The starting design is a nanobody that sits against the ribosomal silencing factor RsfS from Chloroflexota, mainly through its CDR2 and CDR3 loops. All structures and effects described here are computed predictions, plausible but not verified by measurement.

Target sequence: MSKEVNQTELKDRDLEELARFAAEIVSDSFASDILLLNISNKSAFTDFMIILTVDSSRQMSAVAEDLEIEMKSKGINKFRKEGAANSGWVVVDFGDIVVHLFGKDEREYYALDDIWSGAQQLLRIQ

Starting nanobody: QVQLVESGGGLVQVGGSLRLSCVVSGSISDLYVIGWYRQAPGKRREMVADITSRGRTRYAGSVKGRFTISRDNAKKTSYLQMNNVKPEDTGVYYCRLVIFSVYWGQGTQVTVSS

Predicted complex (target, then binder):
């Protein structure tokens, strides 16, 4: 019931506009090197991916929390968060939009930018 | 849907060797990050090793030089070769896959005995 209601709300919205909103949230929370990708033609499981960099575990926690709060205000009440802030890689999975938060070293190591280099880049914020 | 099945755990003597396997199934691309984590009794789950789609590897300091992670993309399988095992290597070993999101296996027990 609640899952179908959330899916209907997402269908009634422009998912791209929601993904751009999420990118603005993390930018306003002082994340850097923000990349918004449309991966809908590369994945059957999710449509948009945001990849961003933070400078500390404290900032990672703060950005993730701001994102969770603001997405909830848009009616996105269900998500999964994976990883610890001190690991340098946290994933916040809203279903159709997935956000990857990295420390600088971890972003270079895991290189998701390169993995998804064929996807459409909708937004890049330094 | 994505599934991860670990195998190869069991009892191993101190100084011995063991090879764990993680088979990934489901409709997924070959572009993913796969890792091994472990949880000892009374401790938090910790990273052991991971391997990127390009074959770059990273290891926890406690296992560097003793463990080797590898992958066989044709078989959608990751391996963790554990050499010169120590009692502190005892725990449940979990496979972790990151592609667009994060997936975990159910774990395989490794017990190091003297």

Numbering runs sequentially along each chain, without an antibody scheme. CDR2 gathers around target Tyr109 and Tyr110, while binder Arg54 forms a salt bridge with target Asp114. Binder Val33 and Val98 rest against target Trp89, and CDR3 reaches across the target's strands to the loop bearing Phe45 and Thr46. Each variant makes substitutions in the parent, the best binder so far.

Binder Ser101, in CDR3, hydrogen-bonds to target Asp93. Would Ser101 to Thr make the binder better?

Prediction: Probably, yes. Threonine keeps that bond, adds one to target Arg80 and touches target Val98, while binder Ser53 gains contact with target Ile115. The extra methyl likely adds packing without sacrificing the hydroxyl. This variant becomes the parent.

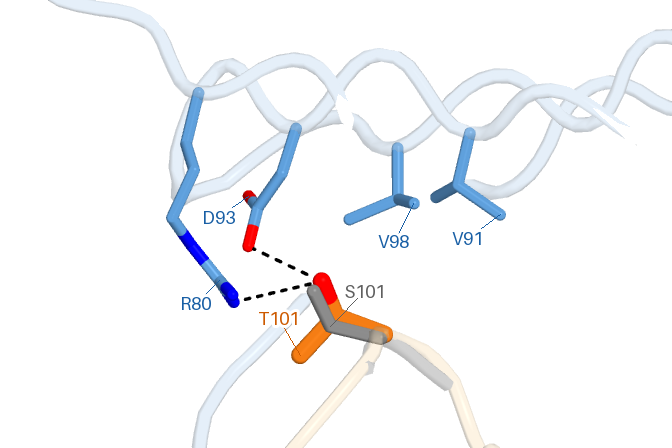
Ser101 to Thr, with the old side chain gray, the new one orange, and target Arg80, Val91, Asp93 and Val98 blue. These views use one predicted model apiece and draw its polar contacts as dashes; a bond that most other predictions lack is treated as absent in the text.

Binder Asp50, in CDR2, hydrogen-bonds to target Tyr109 and Tyr110. If Asp50 to Leu were made, would you call the result a stronger or weaker binder?

Prediction: Much weaker. The nanobody can no longer be placed reliably, probably because leucine cannot accept hydrogen bonds from the tyrosines.

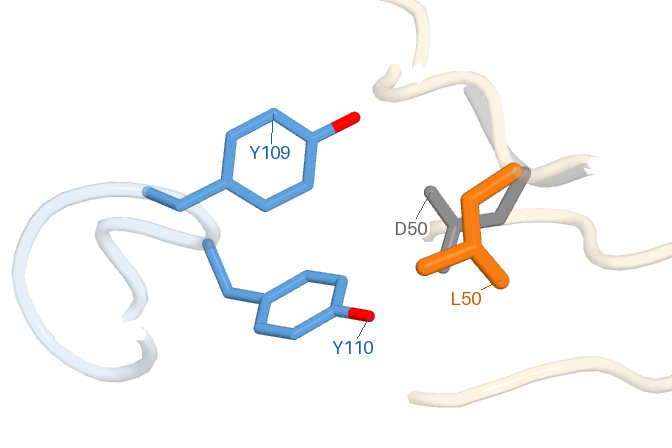
Asp50 to Leu, overlaid on the parent's pose beside target Tyr109 and Tyr110.

Binder Asp50 bonds to those tyrosines, Phe100 lies against target Ser43, Phe45 and Thr46, and Tyr103 grazes target Phe45. How would Asp50 to Gln, Phe100 to Leu and Tyr103 to Leu together affect affinity?

Prediction: Affinity decreases sharply. No dependable arrangement emerges, and this variant alone cannot apportion the blame.

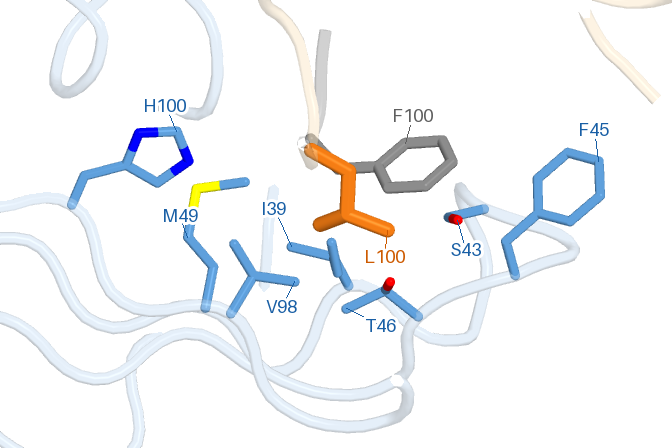
Phe100 to Leu, overlaid on the parent's pose near target Ser43, Phe45 and Thr46.

Binder Thr101 hydrogen-bonds to target Arg80 and Asp93. Suppose someone changed Thr101 to Asp. Would that be an upgrade for binding?

Prediction: No, a large downgrade. The binding geometry becomes uncertain. Aspartate could pair with the arginine, but repulsion from target Asp93 plausibly outweighs that attraction.

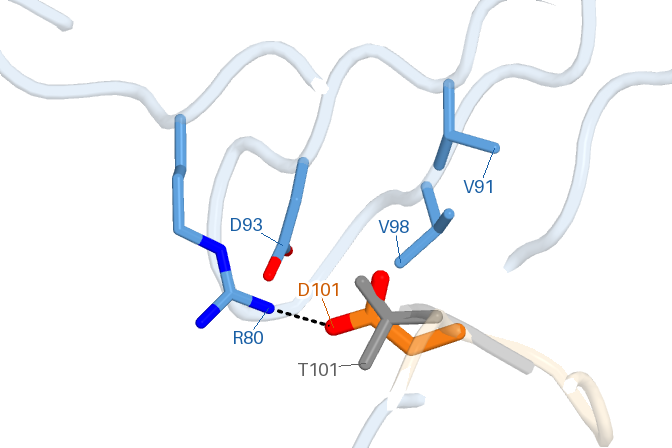
Thr101 to Asp beside target Arg80 and Asp93.

Binder Val98, in CDR3, leans on target Trp89. Would Val98 to Lys leave the nanobody binding any differently from the parent?

Prediction: Yes, far more weakly. No convincing complex forms. A long, charged side chain is probably costly to bury where a compact hydrophobic one fits.

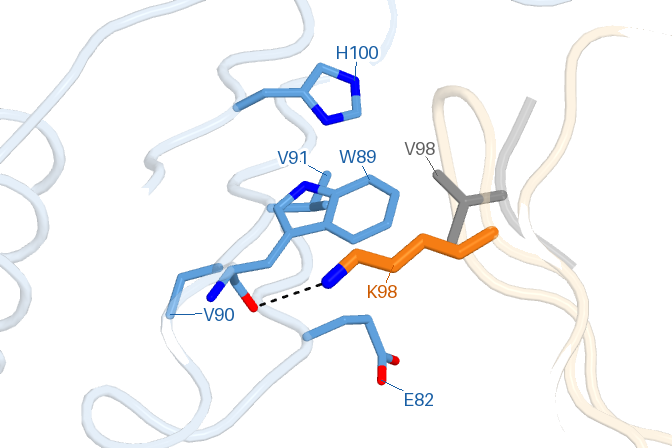
Val98 to Lys near target Glu82, Trp89 and His100.

Binder Thr101 touches target Val98 while bonding to target Arg80 and Asp93. Would Thr101 to Phe make the binder better?

Prediction: Probably not; it looks far worse. Its placement is unresolved. Phenylalanine has no hydroxyl for those bonds and likely crowds the site.

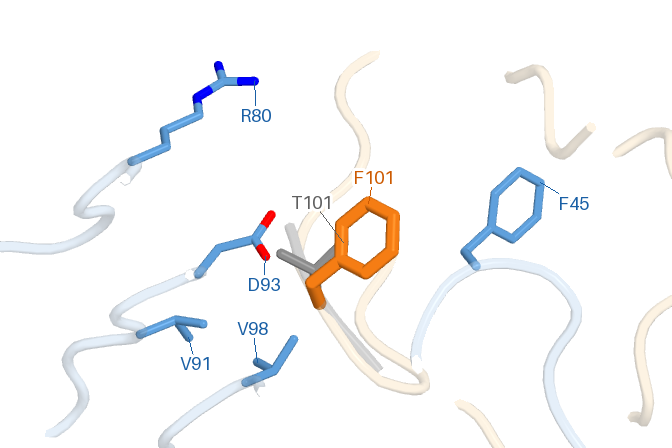
Thr101 to Phe among target Phe45, Arg80, Asp93 and Val98.

Binder Asp50 holds the target's tyrosine pair, Arg54 pairs with target Asp114, and Val98 meets target Trp89. With Asp50 to Pro, Arg54 to Tyr and Val98 to Ile, would you call the binder stronger or weaker?

Prediction: Much weaker. There is no trustworthy pose to inspect. Removing hydrogen bonds and a salt bridge together may undo CDR2's grip, and proline may distort the backbone.

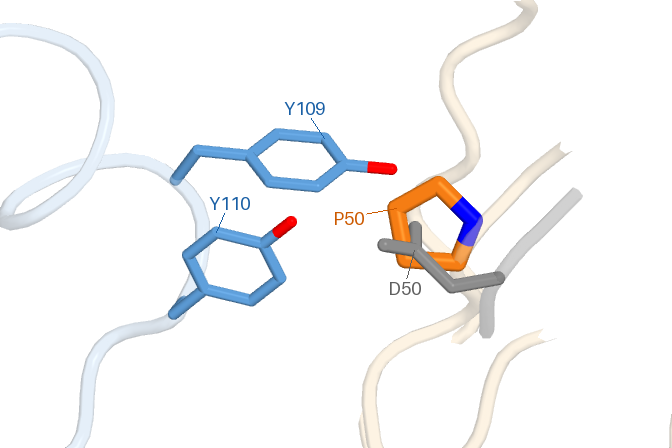
Asp50 to Pro beside target Tyr109 and Tyr110.

The ring of binder Phe100 covers target Ser43, Phe45 and Thr46, and its backbone bonds to target His100. What would Phe100 to Leu alone do to affinity?

Prediction: Affinity decreases steeply. This substitution suffices to leave the complex poorly defined. Leucine presumably gives up the ring's contacts and offers nothing in exchange.

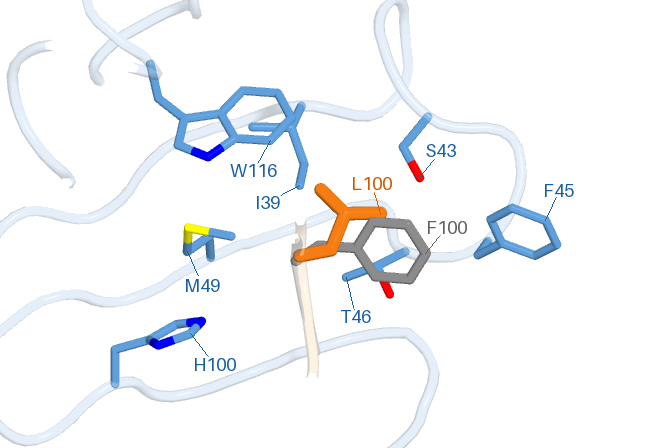
Phe100 to Leu near target Ser43, Phe45, Thr46 and His100.

Binder Val98 sits against target Trp89. Suppose someone made only Val98 to Ile. Would that be an upgrade?

Prediction: No, a downgrade. Isoleucine still meets the tryptophan, but binder Ser53 loses contact with target Ile115. One extra carbon may be enough to shift how the nanobody sits.

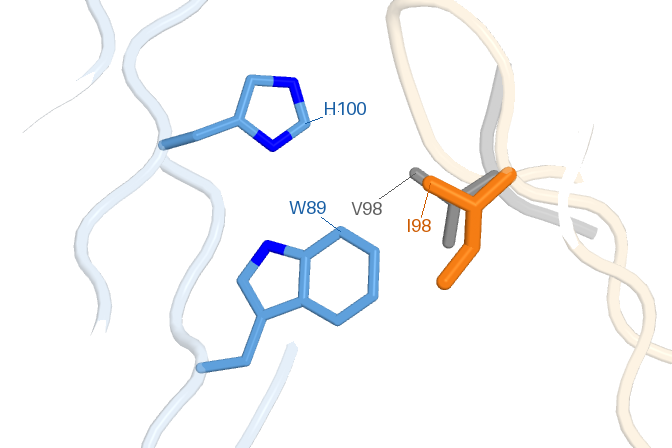
Val98 to Ile beside target Trp89 and His100.

Binder Phe100 rests on the target loop carrying Ser43, Phe45 and Thr46. Would Phe100 to Asp leave the nanobody binding any differently?

Prediction: Yes, more strongly. Aspartate gives up the Phe45 contact but hydrogen-bonds to target Ser43 and Thr46, keeping the backbone bond to target His100. The loop's hydroxyls apparently suit a carboxylate better than a ring. This variant becomes the parent.

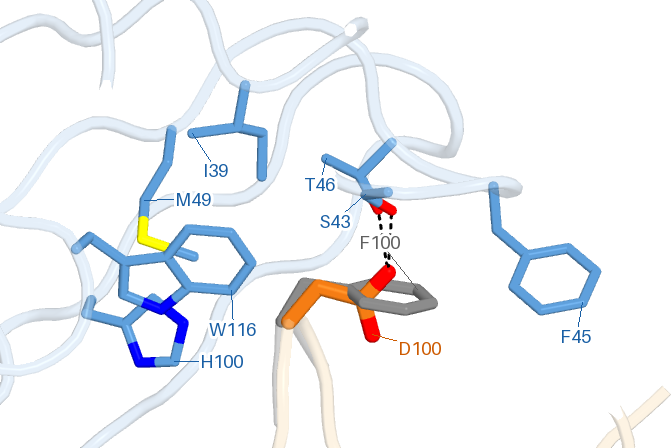
Phe100 to Asp near target Ser43, Phe45, Thr46 and His100.

Binder Asp50 now bonds to target Tyr110, Asp100 bonds to target Ser43 and Thr46, and Tyr103 skims target Phe45. Would Asp50 to Leu, Asp100 to Arg and Tyr103 to Arg improve the binder?

Prediction: Probably not; it looks far worse. The nanobody finds no settled position. Two hydrogen-bonding carboxylates disappear, and since Leu50 is damaging alone, the arginines cannot be judged separately.

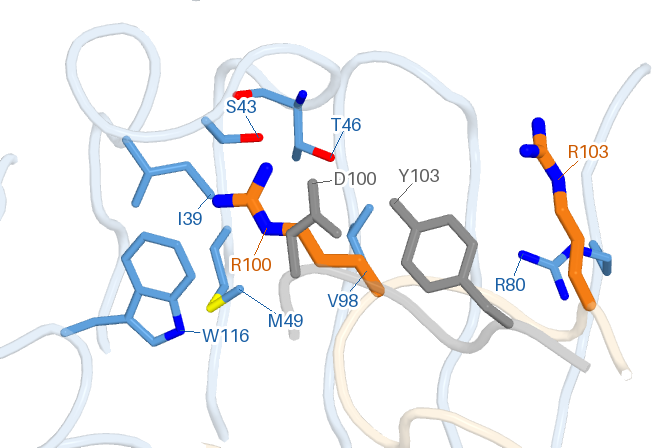
Asp100 to Arg and Tyr103 to Arg, overlaid on the parent's pose, with target Ser43, Thr46 and Arg80.

Binder Val98 still contacts target Trp89. If Val98 to Leu were made, would the binder be stronger or weaker?

Prediction: Weaker. Leucine touches target Trp89 and Leu112, binder Arg96 reaches that tryptophan, and binder Asp50 gains a backbone hydrogen bond with target Tyr109. However, binder Val33 loses its hold on the tryptophan. As with isoleucine, added bulk seems to disturb a close fit, despite the new contacts.

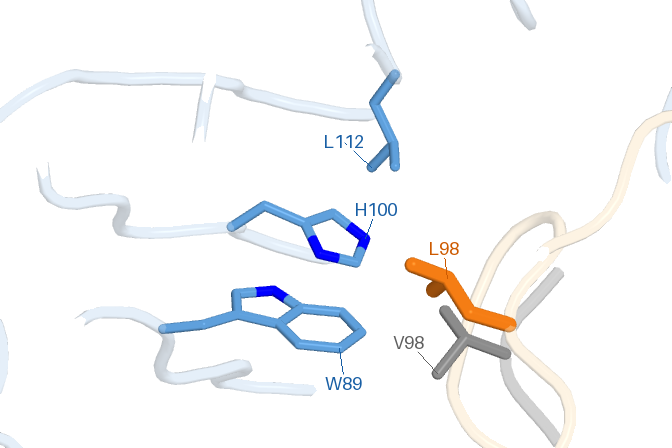
Val98 to Leu among target Trp89, His100 and Leu112.

Binder Arg58 lies along target Tyr109 and Tyr110, Ile99 brushes target Met49 and Trp116, and Thr101 bonds to target Arg80 and Asp93. How would Arg58 to Ile, Ile99 to Leu and Thr101 to Gly affect affinity?

Prediction: Affinity decreases greatly. Binder Leu99 and Asp100 engage target Trp116, but Ile58 retains only target Tyr110, and Gly101 makes no lasting contact. Binder Arg56 also loses a bond to the backbone of target Tyr109, and Asp100 lets go of target Thr46. Losing the threonine plausibly contributes, though its share is not isolated.

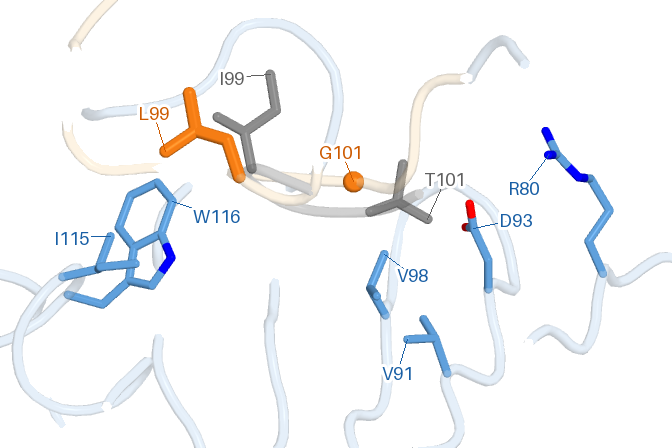
Ile99 to Leu and Thr101 to Gly, with target Arg80, Asp93 and Trp116.

In this parent, binder Tyr32 of CDR1 nestles among target Trp89, Tyr110, Leu112 and Ile115 and bonds to the target backbone. Binder Asp50 bonds to target Tyr110, and Thr101 to target Arg80 and Asp93. Would Tyr32 to Phe, Asp50 to Ser and Thr101 to Ser be an upgrade?

Prediction: No, a severe downgrade. How the chains meet becomes unclear. Each substitution looks mild, but losing a hydroxyl, a carboxylate and a methyl may loosen all three loops at once.

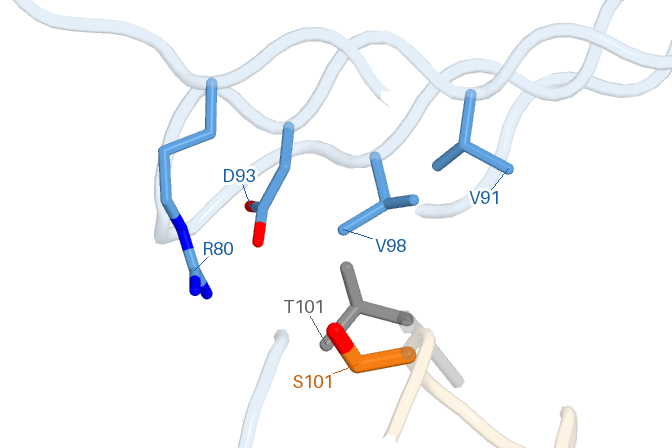
Thr101 to Ser beside target Arg80, Asp93 and Val98.

Binder Val33, in CDR1, touches target Trp89 and Tyr110. Would Val33 to Ile leave the nanobody binding any differently?

Prediction: Yes, more strongly. Isoleucine keeps both contacts and reaches target Ile115. Unlike binder position 98, this spot seems to have hydrophobic space for another carbon. The substitution is carried forward.

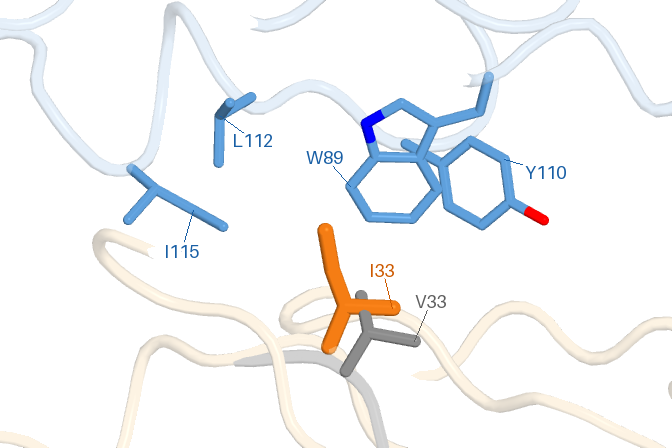
Val33 to Ile among target Trp89, Tyr110, Leu112 and Ile115.

Binder Ile99 now rests against target Trp116 and makes a backbone hydrogen bond to it. Would Ile99 to Phe make the binder better?

Prediction: Probably not; it looks unchanged. Phenylalanine preserves both interactions and adds contact with target Ile115, apparently to little benefit. The parent keeps isoleucine.

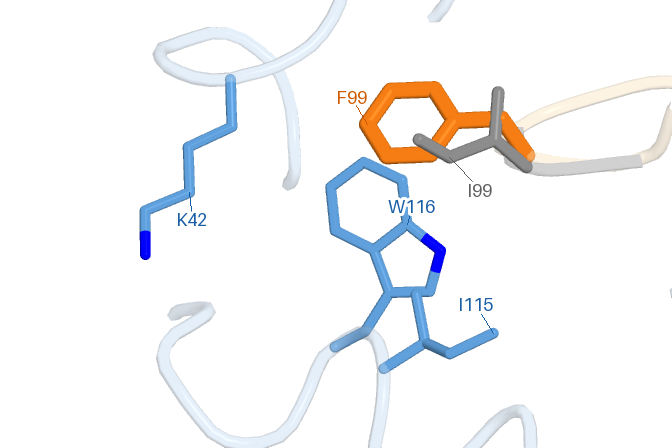
Ile99 to Phe near target Lys42, Ile115 and Trp116.

Binder Gly55 has no consistent partner, Arg56 lies against target Tyr109 and bonds to the backbones of target Glu108 and Tyr109, and Ile99 meets target Trp116. With Gly55 to Asp, Arg56 to Lys and Ile99 to Phe, is the binder stronger or weaker?

Prediction: Stronger. Asp55 finds no steady partner either. Lys56 keeps the packing and its own backbone bond to target Tyr109 but loses the arginine's other bonds, while Phe99 again reaches target Ile115. These contacts do not explain the gain. Since Phe99 alone is neutral, the CDR2 substitutions probably contribute, alone or in combination with it. All three are carried forward.

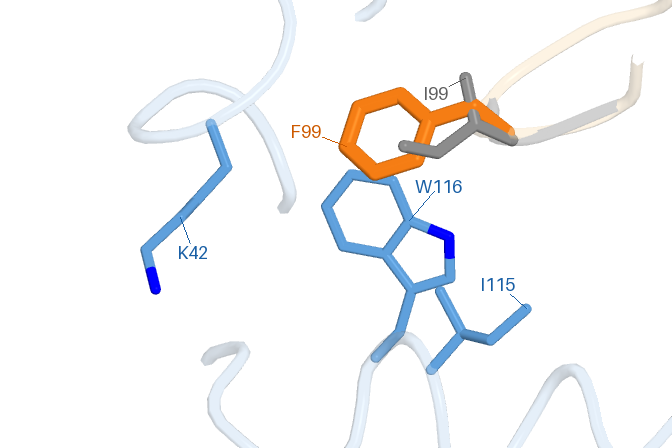
Ile99 to Phe, with target Lys42, Ile115 and Trp116.

In the current parent, binder Tyr32 only grazes target Ile115. What would Tyr32 to Gly do to affinity?

Prediction: No discernible effect. Glycine makes similarly faint contact. The ring, closely engaged in an earlier parent, appears dispensable in this one. The parent stays as it is.

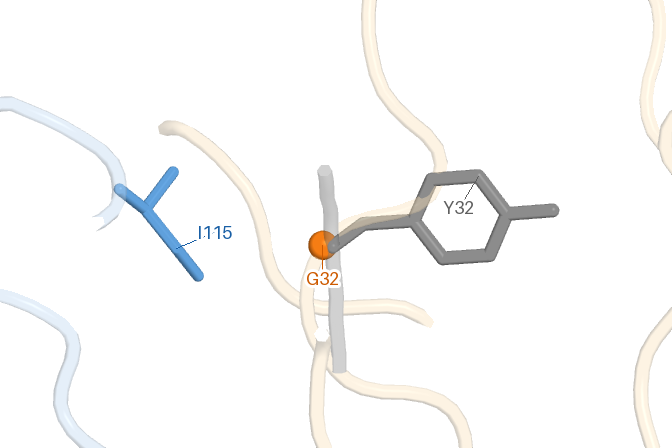
Tyr32 to Gly beside target Ile115.

The best design overall combines Val33 to Ile, Gly55 to Asp, Arg56 to Lys, Ile99 to Phe, Phe100 to Asp and Ser101 to Thr. It is predicted to bind far better than the starting nanobody, with a confidently modelled interface.

Final nanobody: QVQLVESGGGLVQVGGSLRLSCVVSGSISDLYIIGWYRQAPGKRREMVADITSRDKTRYAGSVKGRFTISRDNAKKTSYLQMNNVKPEDTGVYYCRLVFDTVYWGQGTQVTVSS

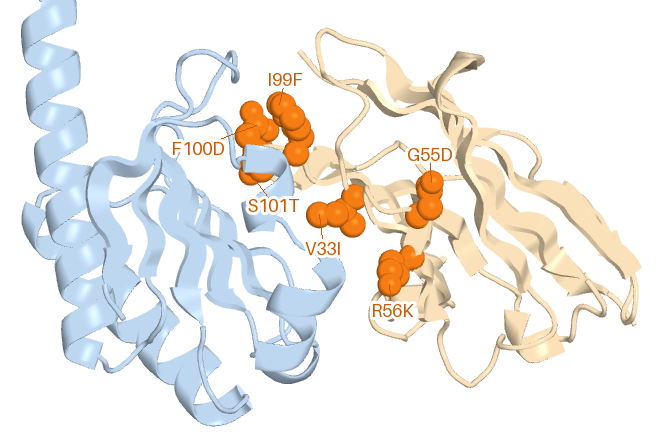
The final complex, with the target pale blue, the binder pale orange and side chains that differ from the start as orange spheres.

The predictions favor a closely fitted hydrophobic center flanked by polar anchors. Against target Trp89, they prefer isoleucine at binder position 33 and valine at 98. In CDR3, they favor Asp100 facing the hydroxyls of the target's loop, with the bond to target Ser43 persisting in the final design, and Thr101 offering a hydroxyl to target Asp93 and a little packing to target Val98. In CDR2, Asp50 holds target Tyr109 and Tyr110, supported by binder Lys56 and Arg58, while Arg54 keeps its salt bridge with target Asp114, although none of those three basic residues is tested alone. Binder position 99 accepts either isoleucine or phenylalanine against target Trp116.

The predictions argue against replacing binder Asp50, enlarging or charging position 98, putting leucine at 100, or placing an acidic or bulky side chain at 101. Extra contact appears to help only where it leaves the neighboring fit intact.